# Changing a nanobody against a DinB family protein

The target is a DinB family protein from Gammaproteobacteria, possibly a single domain of it. Every structure and binding outcome here is predicted by a model, and none is measured in an experiment.

Target sequence: MISQEYCQKLAVYHSLMNQQLYSACEKLSDNERKEDNKLFFKSIHGTLNHLLFGDIAWLSRFLQKENEIPDIGQELYSDYYDLWQARKEWDQKLLDWSATVEHEWLASDFTFTSKVDQSTRTRPAWLLVSHLFNHGTHHRGQLTTILSQYDIDYGVTDIPFLIVE

Starting nanobody: QVQLQESGGGLVQPGGSLRLSCAASGLISPFDIMSWYRQAPGKERELVATTYIVNPLTQYADSVKGRFTISRDNAKNTVSLQMNSLKPEDTAVYYCNLFSTSHRGAQEYWGQGTQVTVSS

Co-folded model of the target and the binder:
């Protein structure tokens, strides 16, 4: 299972990578960010919205605020800078949460309702936290591929280079 | 190519304060990472504090939390380390470090170091 320290370091990594990608994507026009690049969520903008939705959903569950999760399938923000501002706010919420998460909670079982099919599922809490970080890395990998095709620098992605302590 | 110039070291009594400054010359990227390290005689170089250009996050070694503050001035390409409540164990050569990063790799740059001496 993962530790509180793992959660803290990965929340920092998550925030750094999100800001690096938004800074890199800012070099594209709004039309380029919204162009269908054949990604699962079609565009860069669509993928960024999905990334934010995933984090809102999981962190809201962890904070016992499941009723505040937006409806699945809808674009959260159409404006790039509104989306970026929300990204910053939710990254800070994740950082704050990671500073207080307890070992006993990570070792416990967590029950949640799927937004896809309304079923309830129970999984180890540490595994769901691991999924949040892994989901972020997965979709950011899709974005870095597109950025490379535009010859846009998005910084280093390796954890040992970004997390210095 | 980047060059780093540290300043602000010196001799101070326990409980005193110093402010280190590091000026970076050359082309830097918004993805670059700036840090302060220190090395005491006979010891390994250790991380003190880190700041990120595109992200307002800062990181500190446990031994300096609450006493040291890293800050940056992106317009002047400088990073500073405000050191308060200094202790004899803070005595070291302090080095400015820059990771100049891209998706193709990273390059590390070091300053020459500045001596901080905290003597009773």
């Amino acid at each position: 299972m993962i530790s509180q320290e793992y959660c803290q370091k990965l929340a920092v990594y998550h925030s750094l990578m999100n800001q690096q990608l938004y800074s890199a994507c800012e070099k594209l026009s709004d039309n380029e960010r919204k162009e269908d690049n054949k990604l699962f969520f079609k565009s860069i903008h669509g993928t960024l919205n999905h990334l934010l939705f995933g984090d809102i959903a999981w962190l809201s569950r962890f904070l016992q605020k499941e009723n505040e999760i937006p409806d699945i399938g809808q674009e959260l923000y159409s404006d790039y800078y509104d989306l970026w501002q929300a990204r910053k706010e939710w990254d800070q919420k994740l950082l704050d949460w990671s500073a207080t998460v307890e070992h006993e909670w990570l070792a416990s079982d967590f029950t949640f309702t799927s937004k896809v099919d309304q079923s309830t599922r129970t999984r180890p809490a540490w595994l769901l936290v691991s999924h949040l970080f892994n989901h972020g890395t997965h979709h950011r990998g899709q974005l870095t591929t597109i950025l490379s095709q535009y010859d846009i620098d998005y910084g280093v992605t390796d954890i040992p280079f970004l997390i210095v302590e | 190519q980047v060059q780093l110039q540290e300043s602000g070291g010196g001799l101070v009594q326990p409980g005193g304060s110093l402010r280190l400054s590091c000026a970076a010359s050359g082309l830097i990227s918004p993805f670059d990472i700036m840090s302060w390290y220190r090395q005491a005689p006979g010891k390994e170089r250790e991380l003190v504090a880190t700041t990120y250009i595109v992200n307002p996050l800062t990181q500190y070694a446990d031994s300096v939390k609450g006493r040291f503050t890293i800050s940056r001035d992106n317009a002047k390409n400088t990073v500073s380390l405000q050191m308060n409540s200094l202790k004899p164990e803070d005595t070291a050569v302090y080095y400015c470090n820059l990771f100049s990063t891209s998706h193709r790799g990273a390059q590390e740059y070091w300053g020459q170091g500045t001596q901080v001496t905290v003597s009773s």

Residues are numbered sequentially along each chain, not by an antibody scheme.

The starting binder's CDR2 lies against a target helix: Tyr52, Asn55 and Leu57 all touch target Leu16. Binder Phe31 in CDR1 bridges target Gln20 and the loop from Asp153 to Gly155, which His103 in CDR3 also contacts. Binder Leu47 and Thr50 meet the target's tail at Val164, and binder Arg104 forms a salt bridge with target Asp151.

Each mutant is built on and compared with the reference, the best design so far.

## p.Phe31Leu

Q: Does p.Phe31Leu do anything to predicted binding at all?

A: Yes, it weakens it. Binder Phe31 rests against target Gln20, Asp153, Tyr154 and Gly155, and the mutant cannot be placed with confidence. Leucine probably lacks the broad, flat face needed to span helix and loop.

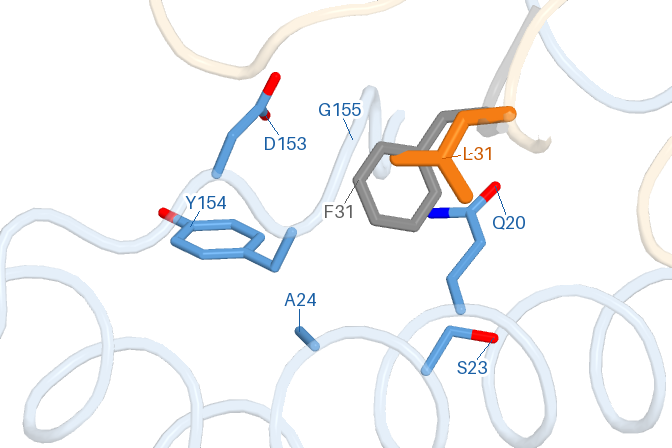
The p.Phe31Leu change, with the old side chain gray, the new one orange, and target residues including Gln20 and Asp153 to Gly155 blue. Throughout, dashed lines are the polar contacts of just the one model drawn; the text follows the consensus of the predictions, so the two can differ.

## p.Thr50Asp

Q: Plainly, is p.Thr50Asp predicted to help or harm binding?

A: Harm. Binder Thr50 in CDR2 touches target Val164, and with aspartate no reliable complex emerges. A charge beside that nonpolar side chain is probably costly to bury.

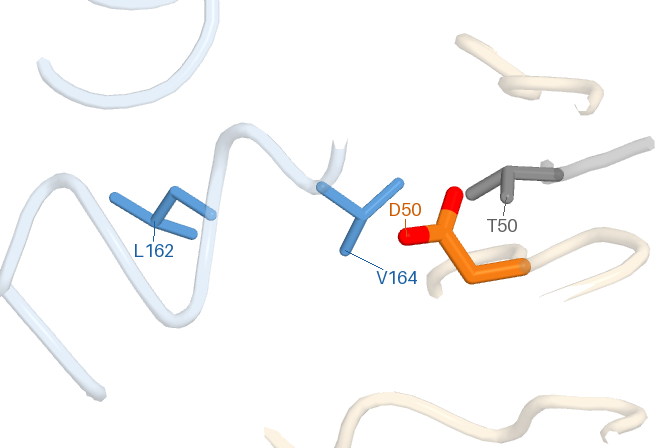
The p.Thr50Asp change beside target Leu162 and Val164.

## p.Phe31Val + p.Asn55Asp

Q: In what direction, if any, does p.Phe31Val + p.Asn55Asp move predicted binding?

A: Downward. Binder Asn55 hydrogen-bonds to target Ser15, including its backbone, and touches Leu16 and Gln19. Aspartate adds a charge there, while valine removes the ring at binder position 31. The mutant's placement is uncertain, and either change could be responsible.

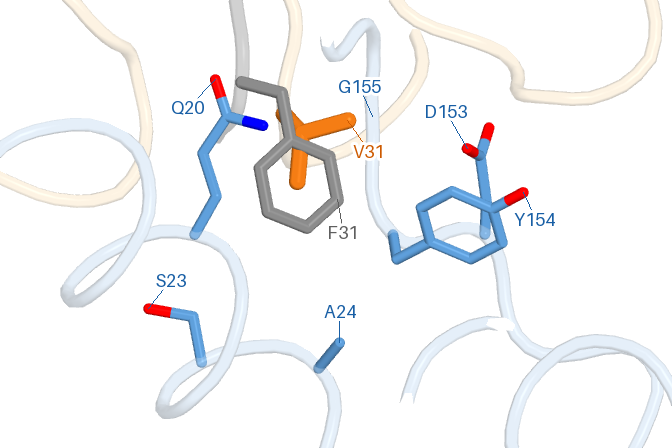
The p.Phe31Val change near target Gln20 and Asp153 to Gly155.

## p.Ile33Leu

Q: Does p.Ile33Leu affect predicted binding?

A: Yes, it weakens it. Binder Ile33 in CDR1 only grazes target Phe161 and Leu162, yet the mutant has no dependable pose. Such light contacts do not explain the loss.

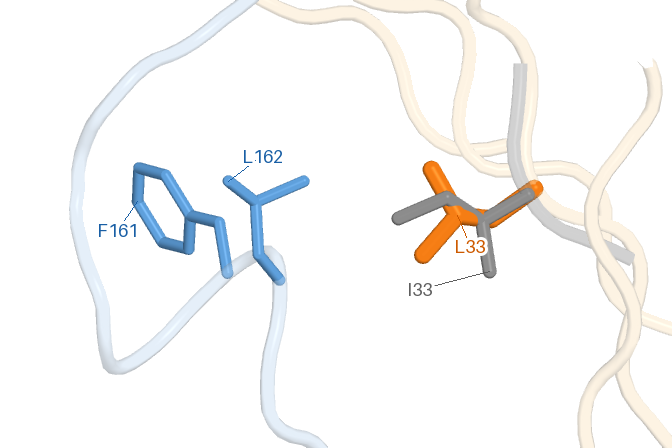
The p.Ile33Leu change beside target Phe161 and Leu162.

## p.Val54Lys

Q: Should p.Val54Lys help or harm modelled binding?

A: Harm. Binder Val54 in CDR2 brushes target Gln19, Gln20 and Ser23, and with lysine the binder finds no convincing position. A long, charged side chain may fit poorly against this helix.

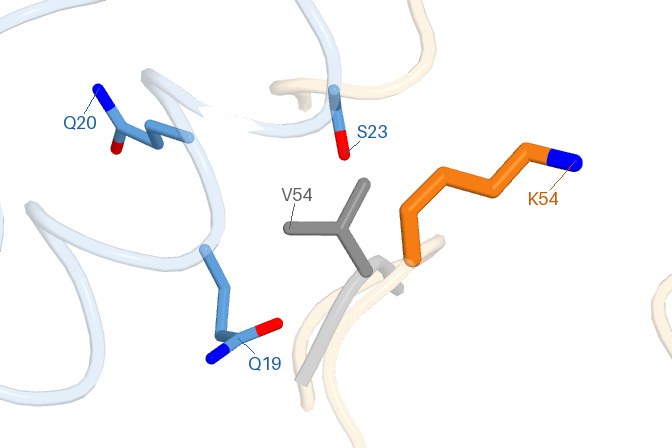
The p.Val54Lys change beside target Gln19, Gln20 and Ser23.

## p.Leu57Phe + p.His103Ser

Q: Which way, if any, does p.Leu57Phe + p.His103Ser shift predicted binding?

A: Downward. Binder Leu57 sits on a hydrophobic patch of target Val12, Leu16 and Leu95, while binder His103 hydrogen-bonds to target Asp153 and leans on Tyr154. No trustworthy pose results. Phenylalanine may crowd the patch, or serine may be too short for the loop, but this mutant cannot say which.

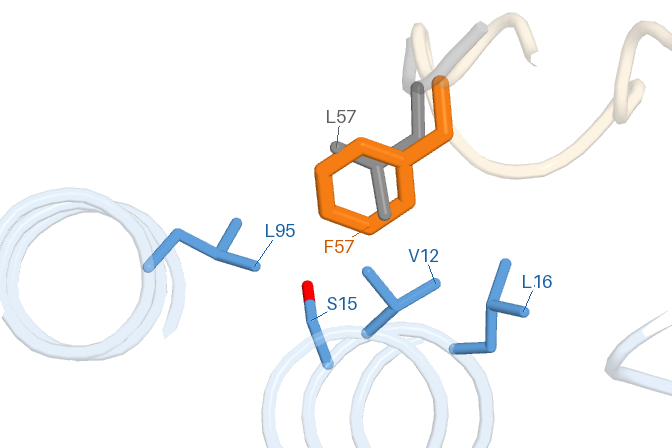
The p.Leu57Phe change near target Val12, Leu16 and Leu95.

## p.Ala106Val

Q: Does p.Ala106Val make any difference to predicted binding?

A: Yes, it strengthens it. Binder Ala106 in CDR3 makes no lasting contact, whereas valine reaches target Val156 and Phe161. Its extra methyl groups probably cover hydrophobic surface that alanine leaves open. This mutant becomes the reference.

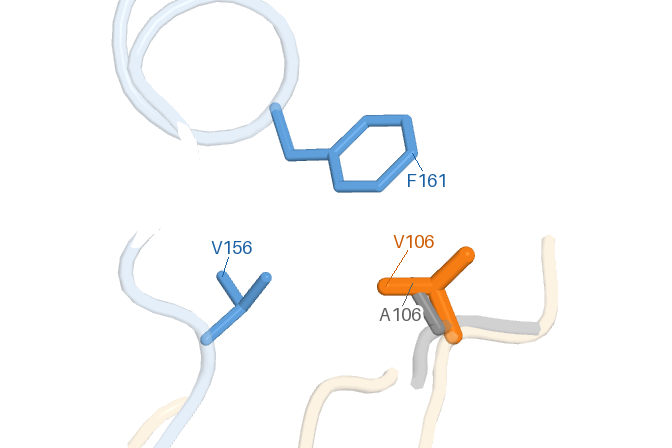
The p.Ala106Val change beside target Val156 and Phe161.

## p.Leu57Asn

Q: Is p.Leu57Asn expected to help or harm binding?

A: Harm, and greatly. In the current reference, binder Leu57 rests on target Leu16, and with asparagine the complex cannot be modelled confidently. The two side chains are similar in size, which suggests that polarity is the problem on this greasy patch.

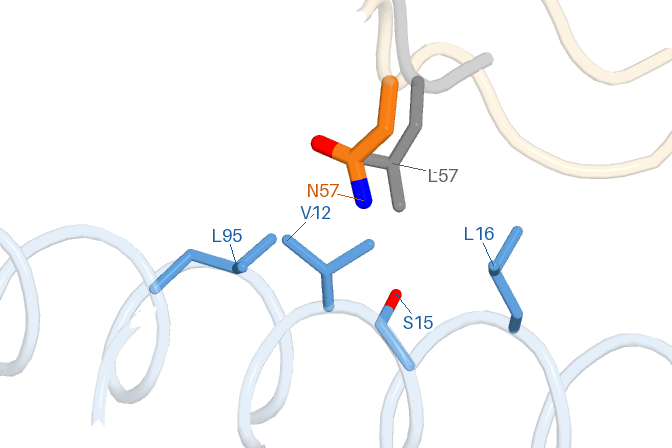
The p.Leu57Asn change near target Val12, Leu16 and Leu95.

## p.His103Val

Q: In what direction, if any, does p.His103Val take predicted binding?

A: Downward. Binder His103 hydrogen-bonds to target Asp153 through both side chain and backbone, touches Tyr154, and pairs its backbone with that of Gly155. Valine keeps no stable contact. Binder Val106 also loses target Val156, although binder Leu57 regains target Leu95. Histidine seems to fasten CDR3 to this loop.

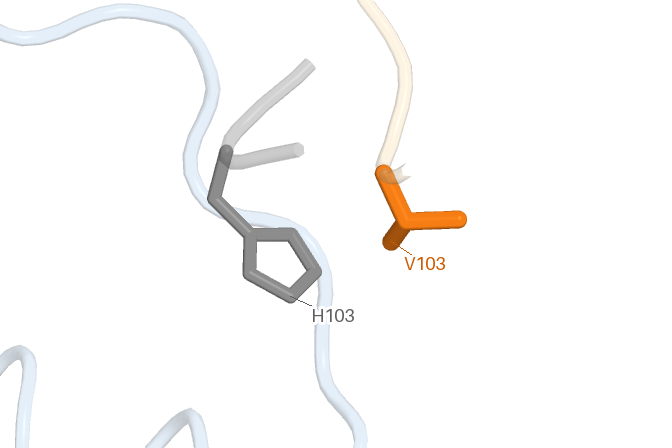
The p.His103Val change, with the old binder laid onto the new pose and no target residue close enough to draw.

## p.Asn55Ser

Q: Does p.Asn55Ser do anything to computed binding?

A: Yes, it strengthens it. Binder Asn55's hydrogen bonds to target Ser15 disappear, as does its contact with Gln19, and serine merely skims Leu16. The contacts do not explain the gain, though a smaller residue might let CDR2 settle more easily. This mutant becomes the reference, keeping Val106.

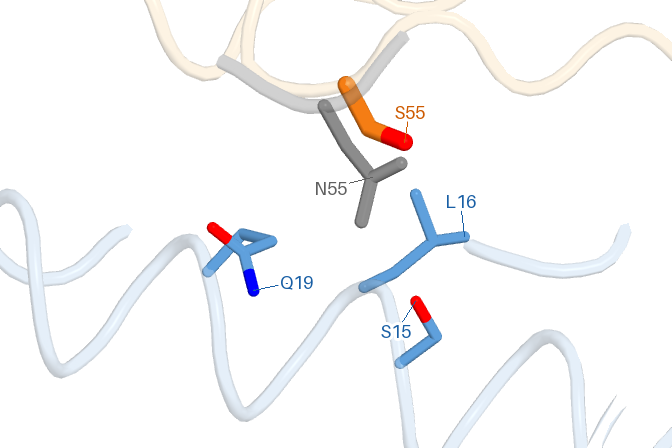
The p.Asn55Ser change near target Ser15, Leu16 and Gln19.

## p.Ile33Tyr + p.Leu57Phe

Q: Plainly, does p.Ile33Tyr + p.Leu57Phe help or harm predicted binding?

A: It harms it. Binder Ile33 now rests on target Leu162; tyrosine instead touches Val164 and hydrogen-bonds to the backbone of Phe161. Binder Phe57 meets target Val12 in place of Leu16. The larger rings may disrupt close packing, but neither change is isolated.

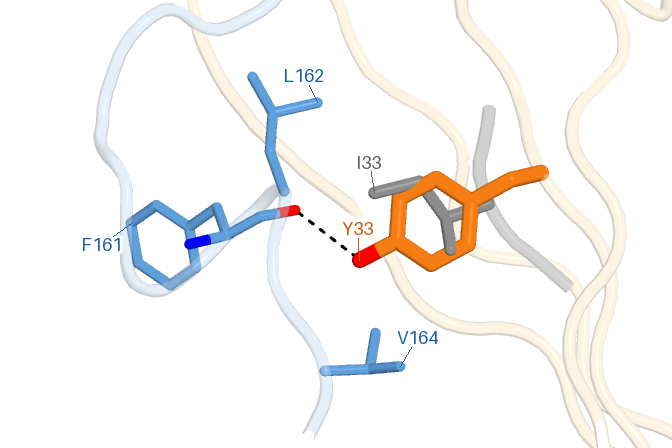
The p.Ile33Tyr change near target Phe161, Leu162 and Val164.

## p.Phe31Tyr

Q: Which way, if any, does p.Phe31Tyr move predicted binding?

A: Neither way; it stays about the same. Binder Tyr31 keeps phenylalanine's contacts and adds a hydrogen bond to the backbone of target Asp153. That bond may only repay the cost of taking the hydroxyl out of water. Given the leucine result, the ring appears to be what matters. The reference keeps Phe31.

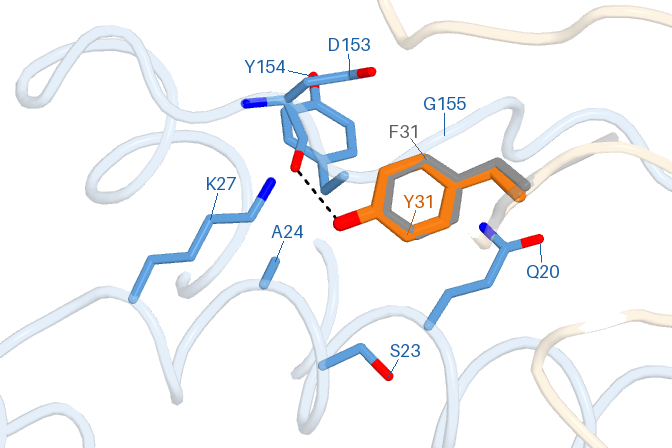
The p.Phe31Tyr change near target Gln20 and Asp153 to Gly155.

## p.Tyr52Thr

Q: Does p.Tyr52Thr alter predicted binding at all?

A: Yes, it weakens it sharply. Binder Tyr52 lies against target Leu16 and hydrogen-bonds to the backbone of Leu162, linking helix and tail. The mutant yields no credible pose. Threonine also has a hydroxyl but is probably too short to do both jobs.

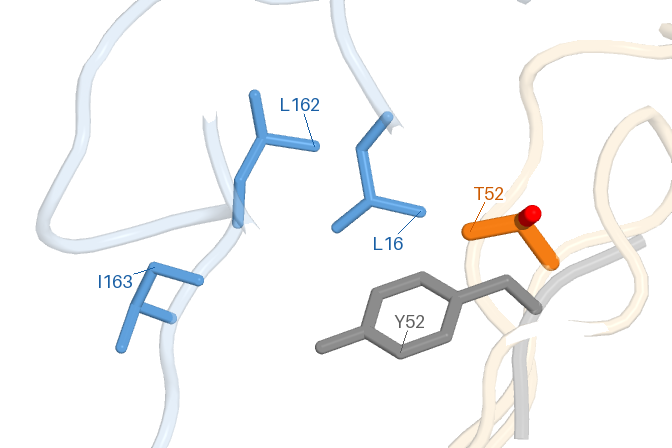
The p.Tyr52Thr change near target Leu16, Leu162 and Ile163.

## p.Leu57Ile + p.Phe99Leu

Q: Is p.Leu57Ile + p.Phe99Leu predicted to help or harm binding?

A: Help. Binder Leu57 touches only target Leu16 in the reference, while isoleucine covers Val12, Leu16 and Leu95. In CDR3, binder Leu99 keeps the contact that Phe99 makes with target Phe161. Fuller coverage of the patch is a plausible cause, but neither change can be credited alone. Both enter the reference.

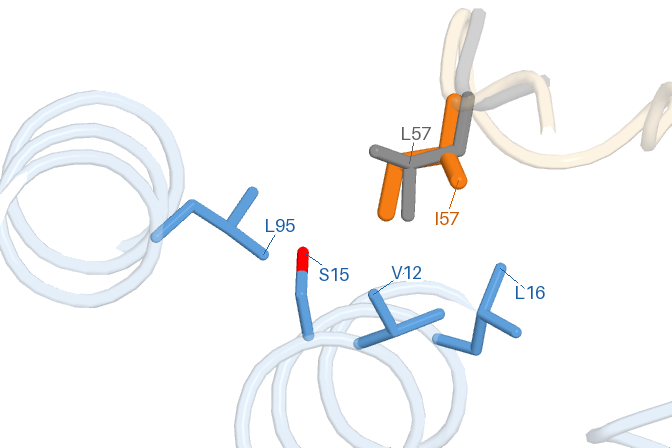
The p.Leu57Ile change near target Val12, Leu16 and Leu95.

## p.Ser102Thr

Q: In what direction, if any, does p.Ser102Thr move predicted binding?

A: It essentially stays put. Binder Ser102 in CDR3 lightly touches target Asp153, Gly155 and Val156, and threonine settles against Asp153. The added methyl group apparently contributes little, and the reference keeps serine.

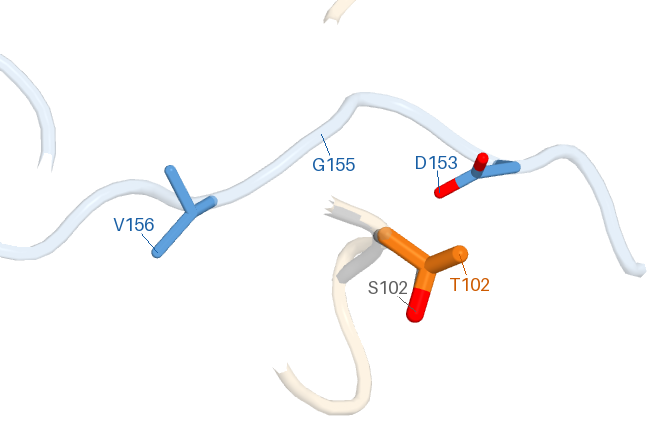
The p.Ser102Thr change near target Asp153, Gly155 and Val156.

## The resulting design

The best design carries p.Asn55Ser + p.Leu57Ile + p.Phe99Leu + p.Ala106Val. It is predicted to bind far better than the starting nanobody, with moderate confidence in its interface.

Final sequence: QVQLQESGGGLVQPGGSLRLSCAASGLISPFDIMSWYRQAPGKERELVATTYIVSPITQYADSVKGRFTISRDNAKNTVSLQMNSLKPEDTAVYYCNLLSTSHRGVQEYWGQGTQVTVSS

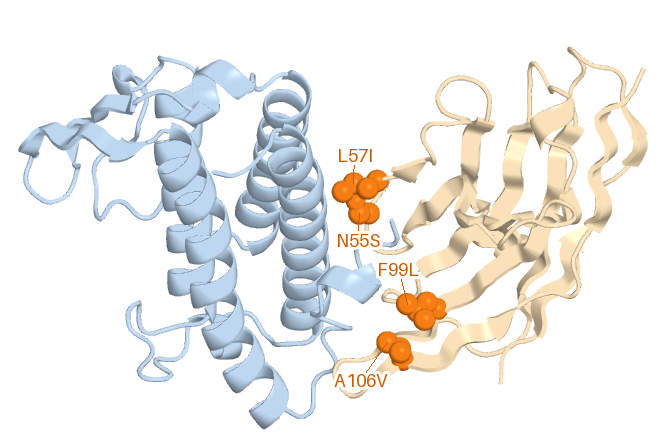
The whole final complex, with the target pale blue, the binder pale orange, and side chains that differ from the start as orange spheres.

## What this target wants

The predictions favor aromatic side chains where the binder bridges separate parts of the target: Phe or Tyr at position 31 between target Gln20 and the Asp153 loop, and Tyr52 between target Leu16 and Leu162. They also favor binder His103 for hydrogen bonding to that loop.

On the hydrophobic surfaces, they favor branched aliphatic residues: binder Ile57 on target Val12, Leu16 and Leu95, binder Val106 on target Val156 and Phe161, and binder Ile33 on target Leu162. Leu99 is supported only together with Ile57. At binder position 55, serine does better than asparagine despite giving up hydrogen bonds.

They argue against aspartate at binder position 50, lysine at 54, asparagine at 57, leucine at 33, and losing the rings at 31, 52 or 103. Phe57 is doubtful, since it appears only in paired changes, both unfavorable.